# An antibody Fv against the PpiC domain of SurA

The binder covered a surface of mixed character on the PpiC domain of the chaperone SurA from Colwellia psychrerythraea. Aromatic and aliphatic side chains formed a nonpolar patch, and the nearby loops carried glycine, proline and several charged residues. Every structure and outcome described here came from a computational prediction, not from an experiment.

Target sequence: VEEVKASHILIKPSIILSDEKAKSLLQGFLNQIDAGEATFEELAKEHSEGPTSVRGGDLGWADPKNYDPAFTEALATMKKGGYHKPFRSSFGWHIIKLED

Starting design: VH: QVQLVQSGAEVKKPGASVKVSCKAFGYDFTFYLIHWVRQAPGQGLEWVGWIHPYNGKTNYAQKFQGRVTMTRDTSISTAYMELSRLRSDDTAVYYCARNSPLDTTPGIWGQGTMVTVSS VL: DIQMTQSPSSVSASVGDRVTIACRASESINSDLNWYQQRPGKAPQLLIYANSTLQSGVPSRFSGSGSGTDFTLTINSLQPEDFATYYCQQSKRLPFTFGGGTKLEIK

Predicted starting complex, target first:
């Protein structure tokens, strides 16, 4: 089993937050990270609705096949040190940082 | 393999306290929430609360607020649930469960701990 | 609290049958609905999360559908190992709440 070390930010659509707005918000986070205005970890702690928010989005080392299928597929397209554009899983919208 | 192993069955008198343990194997204990859910004999499932082992923060169902305490010891990858001022209607199997990797859904469950409260 | 109502409370069926189990939430939970299987004397096991996504290792004869307040678990072509109690559970809002369960018995 080949494990990866990844972090993510999850934004769940709701009555007051459409899918389009959730996607746009996550793209905004990536833009801030690229501009050096915030770190992935800071944005995860402040905004992520996933259980890893308290750890800055850190999922730790895990077998990518244990994730939701859309998340697994997203990871398969990534290179070490990269970020994934916003994508939807069964839980909502994500961005990923792949560290290893 | 990811696994949660719970302490053995307990028999208590009304008014006492019980502390159930839940030891985690096969993953980094601080990365996931631990839920506690109970099931009275012949009845359905009832969520008691959760603890995040990373920082020790808890959320309890209002029904248990003031009687339940959830703690953890990260050095031995173990979560605890203590329920005080026991009543006969606290008789149940108490389960711990770890959330799924991406959200808070209880996913992997321990084997359960029977707590019997009788006079 | 969000109340979850399951029906029926029990079903008697034969191997090979198709069974449906209903779950209704007291307010919209979007698709934050999970299904669990509990065999006698065992801990619950997650079958379906987010309404319709099968947990890894769960046979395709299980499916979930619905949205908002009304949800259905369907088991096609029942197998002997499927005789168990099934619970729905909402994960939209704390406290998490479960339906009362549906016991599936062999006819």
């Amino acid at each position: 089993v080949e494990e990866v070390k990844a972090s993510h930010i999850l934004i769940k659509p709701s009555i007051i937050l459409s899918d389009e707005k959730a996607k746009s918000l996550l793209q905004g986070f990536l833009n801030q990270i690229d501009a050096g205005e915030a770190t992935f970890e800071e944005l995860a702690k402040e905004h992520s609705e996933g259980p890893t928010s308290v750890r800055g989005g850190d999922l730790g080392w895990a077998d990518p096949k244990n994730y939701d299928p859309a998340f697994t597929e997203a990871l398969a397209t990534m290179k070490k040190g990269g970020y994934h554009k916003p994508f939807r899983s069964s839980f909502g919208w994500h961005i990923i940082k792949l560290e290893d | 393999q990811v696994q949660l192993v719970q302490s053995g069955a307990e028999v208590k008198k009304p008014g006492a306290s019980v502390k159930v343990s839940c030891k985690a194997f096969g993953y980094d204990f601080t990365f996931y929430l631990i839920h506690w859910v109970r099931q009275a004999p012949g009845q359905g499932l009832e969520w008691v609360g959760w603890i995040h082992p990373y920082n020790g923060k808890t959320n309890y169902a209002q029904k248990f607020q003031g009687r339940v305490t959830m703690t953890r010891d990260t050095s031995i990858s173990t979560a605890y649930m203590e329920l005080s001022r026991l009543r006969s209607d606290d008789t149940a199997v108490y389960y711990c469960a770890r959330n799924s990797p991406l959200d808070t859904t209880p996913g992997i469950w321990g084997q359960g701990t029977m707590v019997t409260v009788s006079s | 609290d969000i109340q979850m109502t399951q029906s029926p409370s029990s079903v008697s069926a034969s191997v090979g049958d198709r069974v449906t189990i209903a779950c209704r939430a007291s307010e919209s939970i979007n698709s934050d609905l999970n299904w669990y299987q509990q065999r006698p004397g065992k801990a619950p096991q997650l079958l379906i999360y987010a309404n319709s996504t099968l947990q890894s290792g769960v046979p395709s004869r299980f499916s979930g559908s619905g949205s908002g307040t009304d949800f259905t678990l369907t088991i096609n072509s029942l197998q002997p190992e499927d005789f168990a109690t099934y619970y729905c559970q909402q994960s939209k809002r704390l406290p998490f709440t479960f339906g009362g369960g549906t016991k599936l018995e062999i006819k």

Binder residues carry the prefix H: for the heavy chain or L: for the light chain, and target residues carry none. Numbering is sequential along each chain and follows no antibody scheme.

At the start, CDR-H3 lay against Leu59, Tyr67, Phe71 and Phe91. CDR-H1 and CDR-H2 covered the stretch from Pro51 to Gly60, while the light chain met Asp68, Ser90 and Phe91.

## CDR-L2 beside Ser90

The first candidate carried L:A50L, which replaced a small CDR-L2 side chain resting on Ser90. According to the prediction, the edit made the binder worse at holding the target, and the starting design was kept. The leucine could not be placed with confidence, so crowding against the Ser90 loop was only a possible explanation.

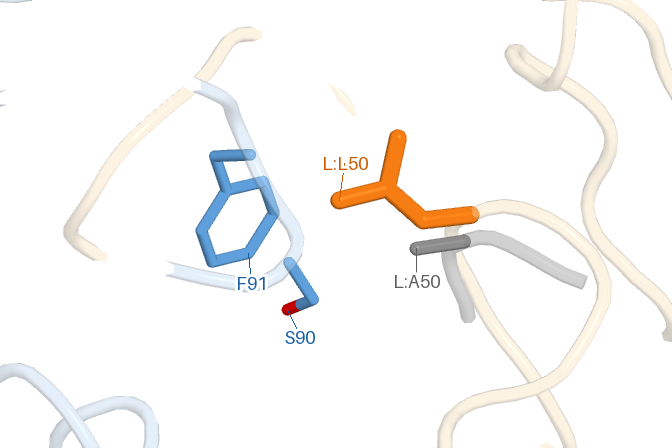
The edit L:A50L is shown near Ser90 and Phe91, with the old side chain gray, the new one orange and target residues blue. The close-ups each come from a single predicted structure, whose polar contacts are dashed; the discussion ignores those that don't recur across predictions.

## CDR-H3 along Pro51, Phe91 and Tyr67

The edit H:T104Y replaced a threonine that only grazed Pro51. Placed in the starting design, it shifted predicted binding very favorably, and this candidate became the best design so far. The tyrosine lay against both Gly50 and Pro51. Glycine leaves its backbone exposed and proline offers a nonpolar ring, so this loop probably suited a broad aromatic face.

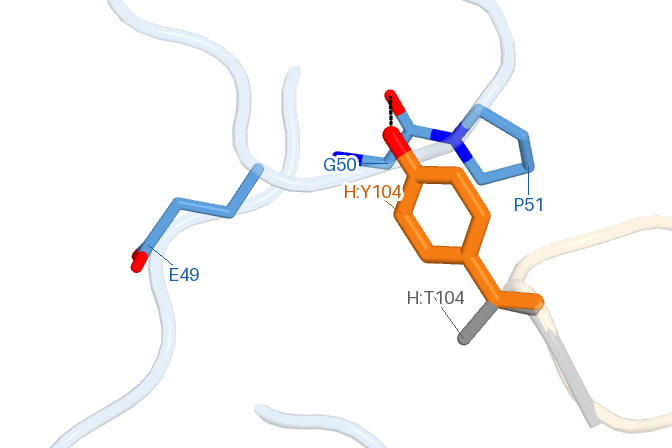
The edit H:T104Y is shown beside Glu49, Gly50 and Pro51.

Next, H:Y104K exchanged that ring on Gly50 and Pro51 for a flexible, positively charged chain. The predicted outcome was a loss of affinity, so the tyrosine stayed. Lysine reached Pro51 but not Gly50. Elsewhere, H:Asn55 gained contact with Val54 and H:Asp103 formed a salt bridge with Lys12, but these apparently did not make up for the missing ring.

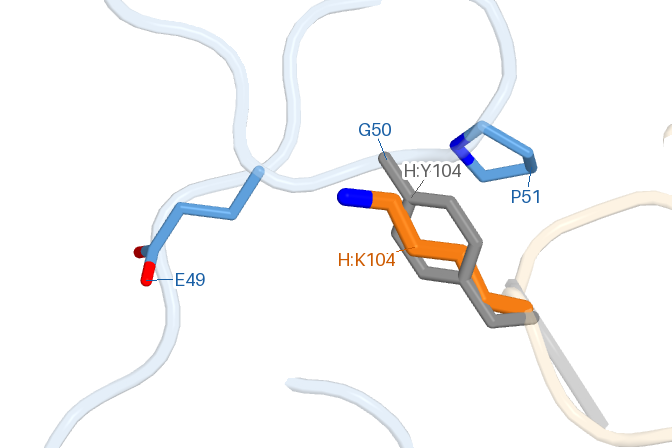
The edit H:Y104K is shown with Glu49, Gly50 and Pro51.

The edit H:S100L changed a serine that had no lasting contact with the target. For modelled binding it was highly beneficial, and it joined H:T104Y in the best design so far. The leucine itself only brushed Phe91, while H:Asp103 gained a salt bridge with Lys12. So light a touch hardly explained so large a gain, and the leucine may have helped by settling the shape of CDR-H3.

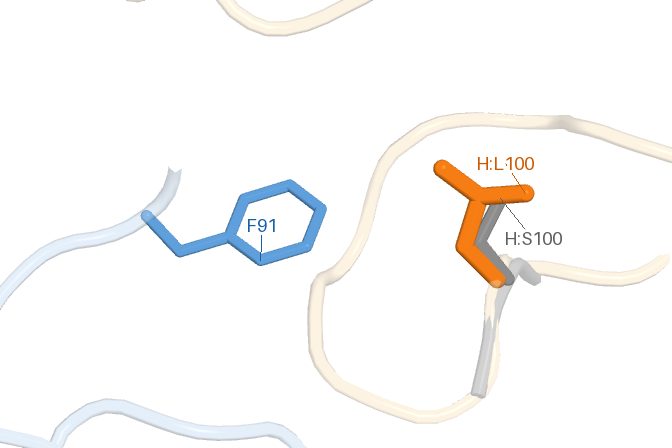
The edit H:S100L is shown next to Phe91.

One position along, H:P101L replaced a proline that sat against Tyr67. This candidate was predicted to be a far weaker binder than the best design so far and was set aside. Leucine kept the contact with Tyr67 and added Asn66, so touching more residues was no guarantee of improvement. Proline restricts the backbone, and that restraint may have held its neighbors in position.

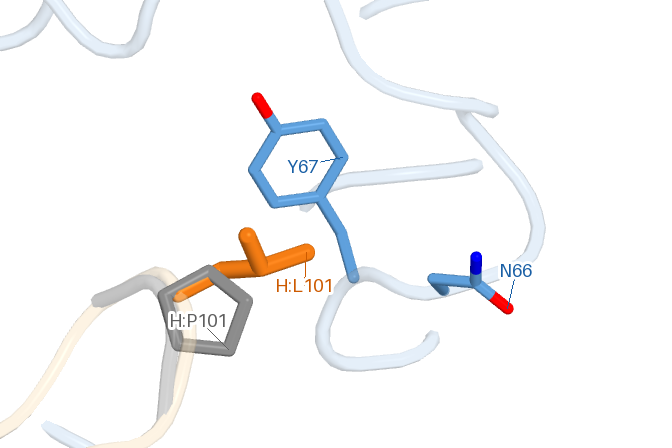
The edit H:P101L is shown with Asn66 and Tyr67.

## CDR-H1 and CDR-H2 around Arg55

The next candidate combined H:F31W and H:Y54L. H:Phe31 had covered Arg55, Asp58, Leu59 and Gly60, with a backbone hydrogen bond to Arg55, and H:Tyr54 had leaned on Val54 and Arg55. Introducing the pair lowered predicted affinity, and neither edit was kept. Tryptophan retained the contacts of the phenylalanine, leucine held Arg55 but lost Val54, and H:Tyr104 gained a hydrogen bond to the Gly50 backbone. The cost could have come from the bulkier ring at H:31, the missing ring at H:54, or both.

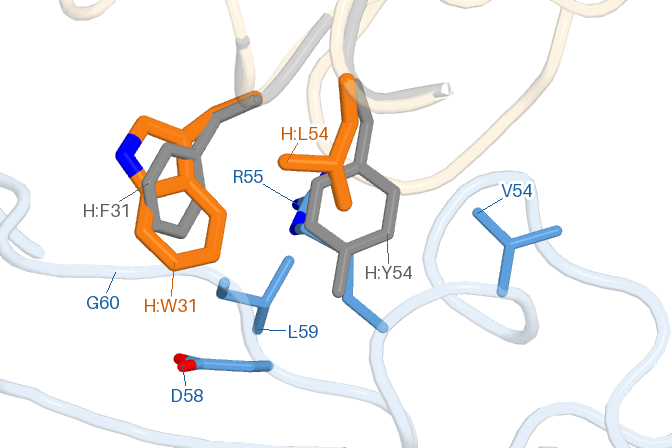
The edits H:F31W and H:Y54L are shown with Val54, Arg55, Asp58, Leu59 and Gly60.

## The nonpolar patch and its borders

The edit H:L102I altered a CDR-H3 leucine nestled among His8, Leu59, Tyr67, Phe71 and Phe91. By the prediction, it left the binder far worse at holding the target, and leucine was retained. Isoleucine touched the same residues, so the contacts did not explain the loss. It branches closer to the backbone than leucine does, which may have strained the loop or spoiled a close fit.

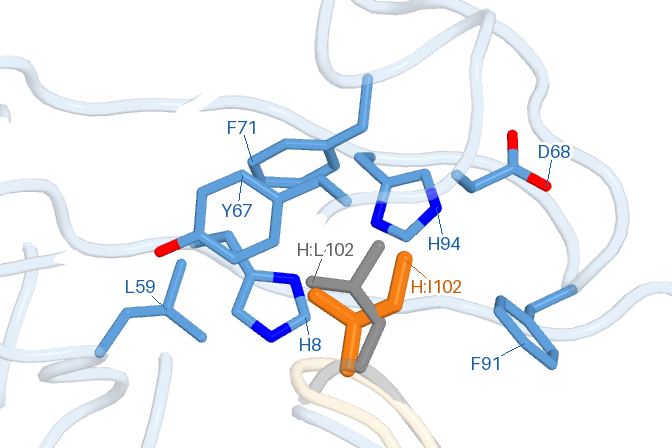
The edit H:L102I is shown among His8, Leu59, Tyr67, Asp68, Phe71, Phe91 and His94.

Another candidate paired H:Y104G with L:D32N. The tyrosine had covered Gly50 and Pro51, and the CDR-L1 aspartate had just reached Lys12. Placed in the best design so far, the edits shifted computed binding unfavorably and were dropped. H:Gly104 made only faint contact with Pro51, as did L:Asn32 with Lys12, and L:Thr53 lost a hydrogen bond to Ser90. A cost for removing the ring would agree with H:Y104K, although removing a negative charge near Lys12 may also have mattered.

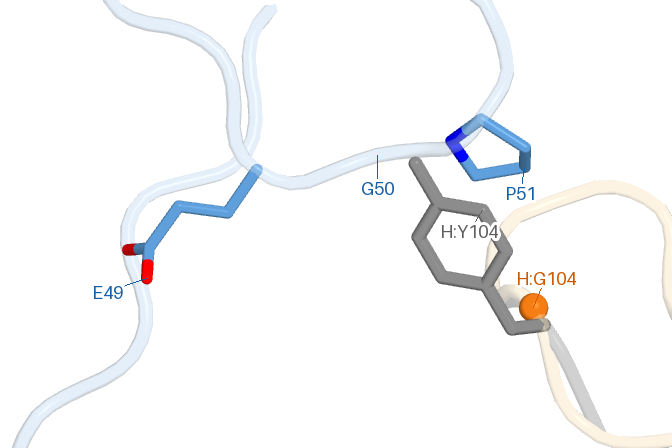
The edit H:Y104G is shown beside Glu49, Gly50 and Pro51.

The edits H:L102S and H:D103M changed both the leucine in the nonpolar patch and the aspartate that bridged to Lys12 and rested on Phe91. The prediction was a large loss of affinity, and both original residues stayed. Neither new side chain had a reliable modelled position. A small polar serine would be expected to cover the patch poorly, and methionine cannot form a salt bridge, but their effects could not be separated.

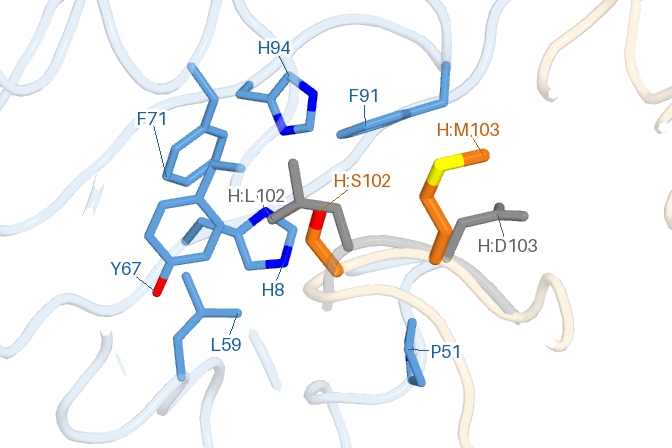
The edits H:L102S and H:D103M are shown with His8, Pro51, Leu59, Tyr67, Phe71, Phe91 and His94.

## The stretch from Pro51 to Gly60

The edit H:F31G came together with L:N30V. The phenylalanine had lain across Arg55 and Asp58 to Gly60, while the CDR-L1 asparagine had skimmed Pro13 and Ser14. For predicted binding the pair was about neutral, and it was not carried forward. Glycine only brushed Thr52 and Arg55, and valine made no steady contact. However, Arg55 gained a salt bridge with H:Asp28 and a hydrogen bond with H:Thr30, which may have offset the lost packing.

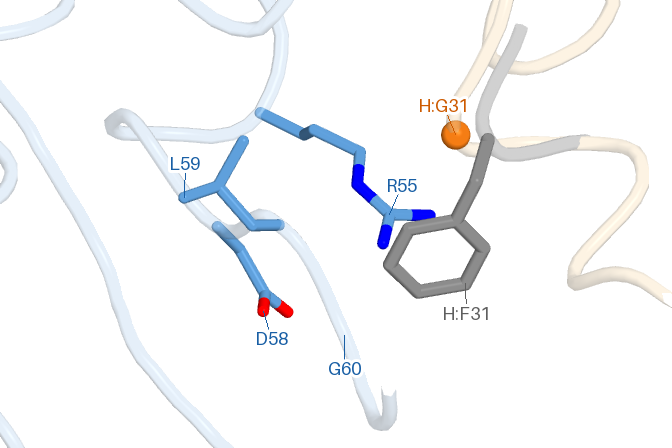
The edit H:F31G is shown with Arg55, Asp58, Leu59 and Gly60.

The following candidate combined H:F31Y, at the same phenylalanine, with H:H52D. That CDR-H2 histidine had touched Val54 and formed a hydrogen bond to the Pro51 backbone. The candidate was predicted to be a stronger binder than the best design so far and took its place. Tyrosine kept the contacts of the phenylalanine and added a hydrogen bond to Asp58, whereas H:Asp52 lost the bond to Pro51 and scarcely met Val54. The new hydroxyl was a plausible source of the gain, but neither edit was tried alone.

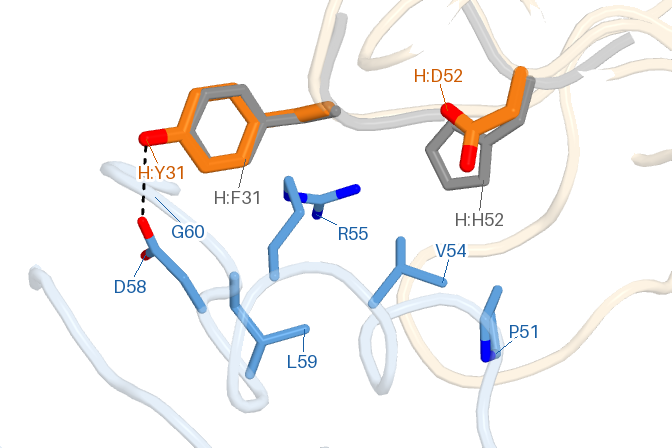
The edits H:F31Y and H:H52D are shown with Pro51, Val54, Arg55, Asp58, Leu59 and Gly60.

## CDR-H3 between Lys12 and Pro51

The edits H:D103Y and H:Y104L replaced the aspartate at Lys12 and Phe91 and the tyrosine on Gly50 and Pro51. Introducing them sharply lowered computed affinity, and they were not adopted. The positions of both new side chains were uncertain. On chemical grounds, giving up a charge partner for Lys12 and a ring over Pro51 at once could have accounted for the loss.

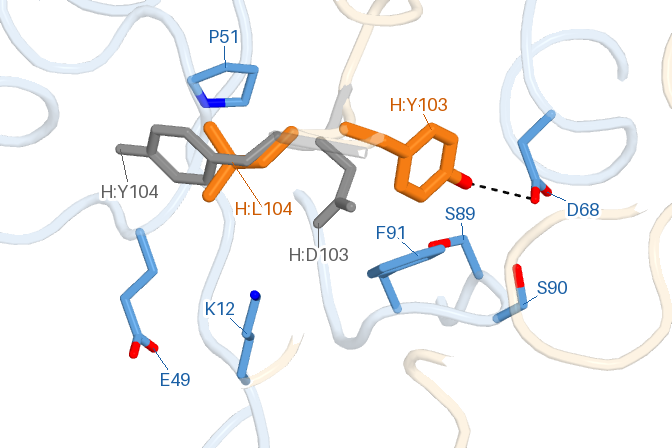
The edits H:D103Y and H:Y104L are shown with target residues including Lys12, Glu49, Pro51, Asp68 and Phe91.

## The heavy chain at Val54, Arg55 and Asp58

In CDR-H2, H:N55V replaced an asparagine that lightly touched Val54. According to the prediction, the binder became no better or worse at holding the target, and asparagine remained. Valine made no lasting contact, which suggested that this position contributed little to the interface.

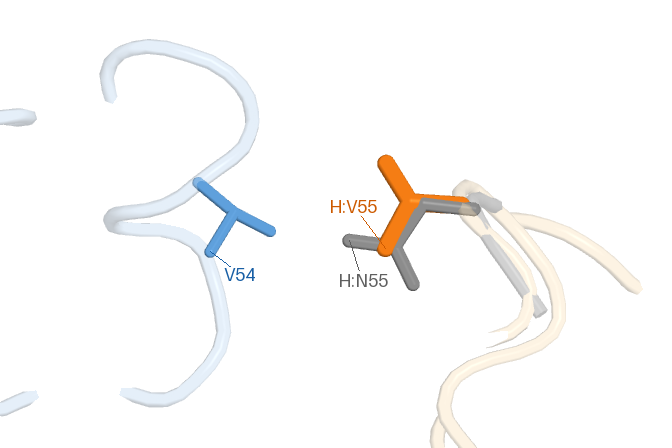
The edit H:N55V is shown near Val54.

The edit H:Y54W enlarged a ring that by then rested only on Arg55. In the best design so far, it left modelled binding about where it was, so tyrosine was kept. Tryptophan also lay on Arg55, while L:Tyr49 lost its contact with Ser90. Either aromatic face seemed an adequate partner for the arginine.

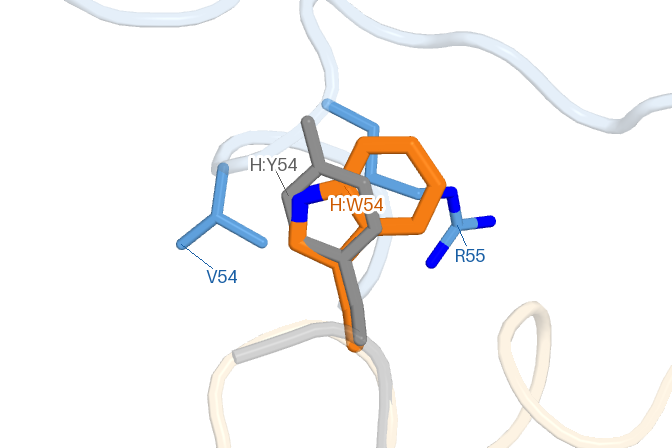
The edit H:Y54W is shown with Val54 and Arg55.

In CDR-H1, H:Y31W replaced the tyrosine that covered Arg55, Asp58, Leu59 and Gly60 and was hydrogen-bonded to Asp58. The predicted result was a large loss of affinity, and tyrosine stayed. Tryptophan preserved the packing and the backbone bond to Arg55, but not the bond to Asp58. That bond probably mattered, and the larger ring may also have fitted poorly, as it may have done in the candidate with H:F31W.

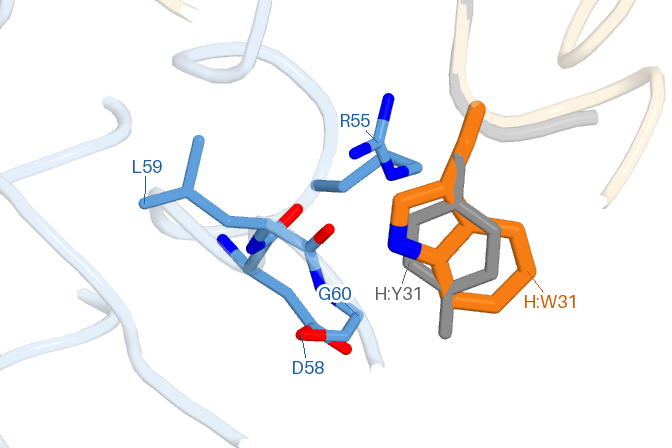
The edit H:Y31W is shown with Arg55, Asp58, Leu59 and Gly60.

## The interface as a whole

The best design overall carried H:F31Y, H:H52D, H:S100L and H:T104Y, with the light chain unchanged. It was predicted to bind far better than the start, and its interface was modelled with confidence.

Final design: VH: QVQLVQSGAEVKKPGASVKVSCKAFGYDFTYYLIHWVRQAPGQGLEWVGWIDPYNGKTNYAQKFQGRVTMTRDTSISTAYMELSRLRSDDTAVYYCARNLPLDYTPGIWGQGTMVTVSS VL: DIQMTQSPSSVSASVGDRVTIACRASESINSDLNWYQQRPGKAPQLLIYANSTLQSGVPSRFSGSGSGTDFTLTINSLQPEDFATYYCQQSKRLPFTFGGGTKLEIK

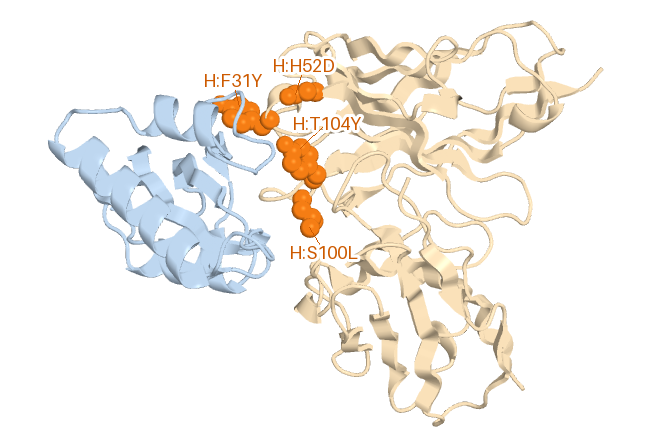
The whole final complex is shown with the target pale blue, the binder pale orange and the side chains that differ from the start as orange spheres.

The predictions favored an interface built around CDR-H3. They preferred leucine at H:102 on the nonpolar patch, proline at H:101 against Tyr67, leucine at H:100 beside Phe91 and tyrosine at H:104 over Gly50 and Pro51. Aspartates at H:103 and L:32 paired with Lys12 in the final model, although neither was changed alone. In the other heavy-chain loops, the predictions favored a tyrosine at H:31 that could bond to Asp58, accepted tyrosine or tryptophan at H:54, and were indifferent to valine at H:55.

The changes they disfavored were leucine at L:50 or H:101, tryptophan at H:31, loss of the ring at H:104, and even the swap of leucine for its isomer at H:102. Against this target, side-chain shape and well-placed polar partners appeared to count for more than added bulk.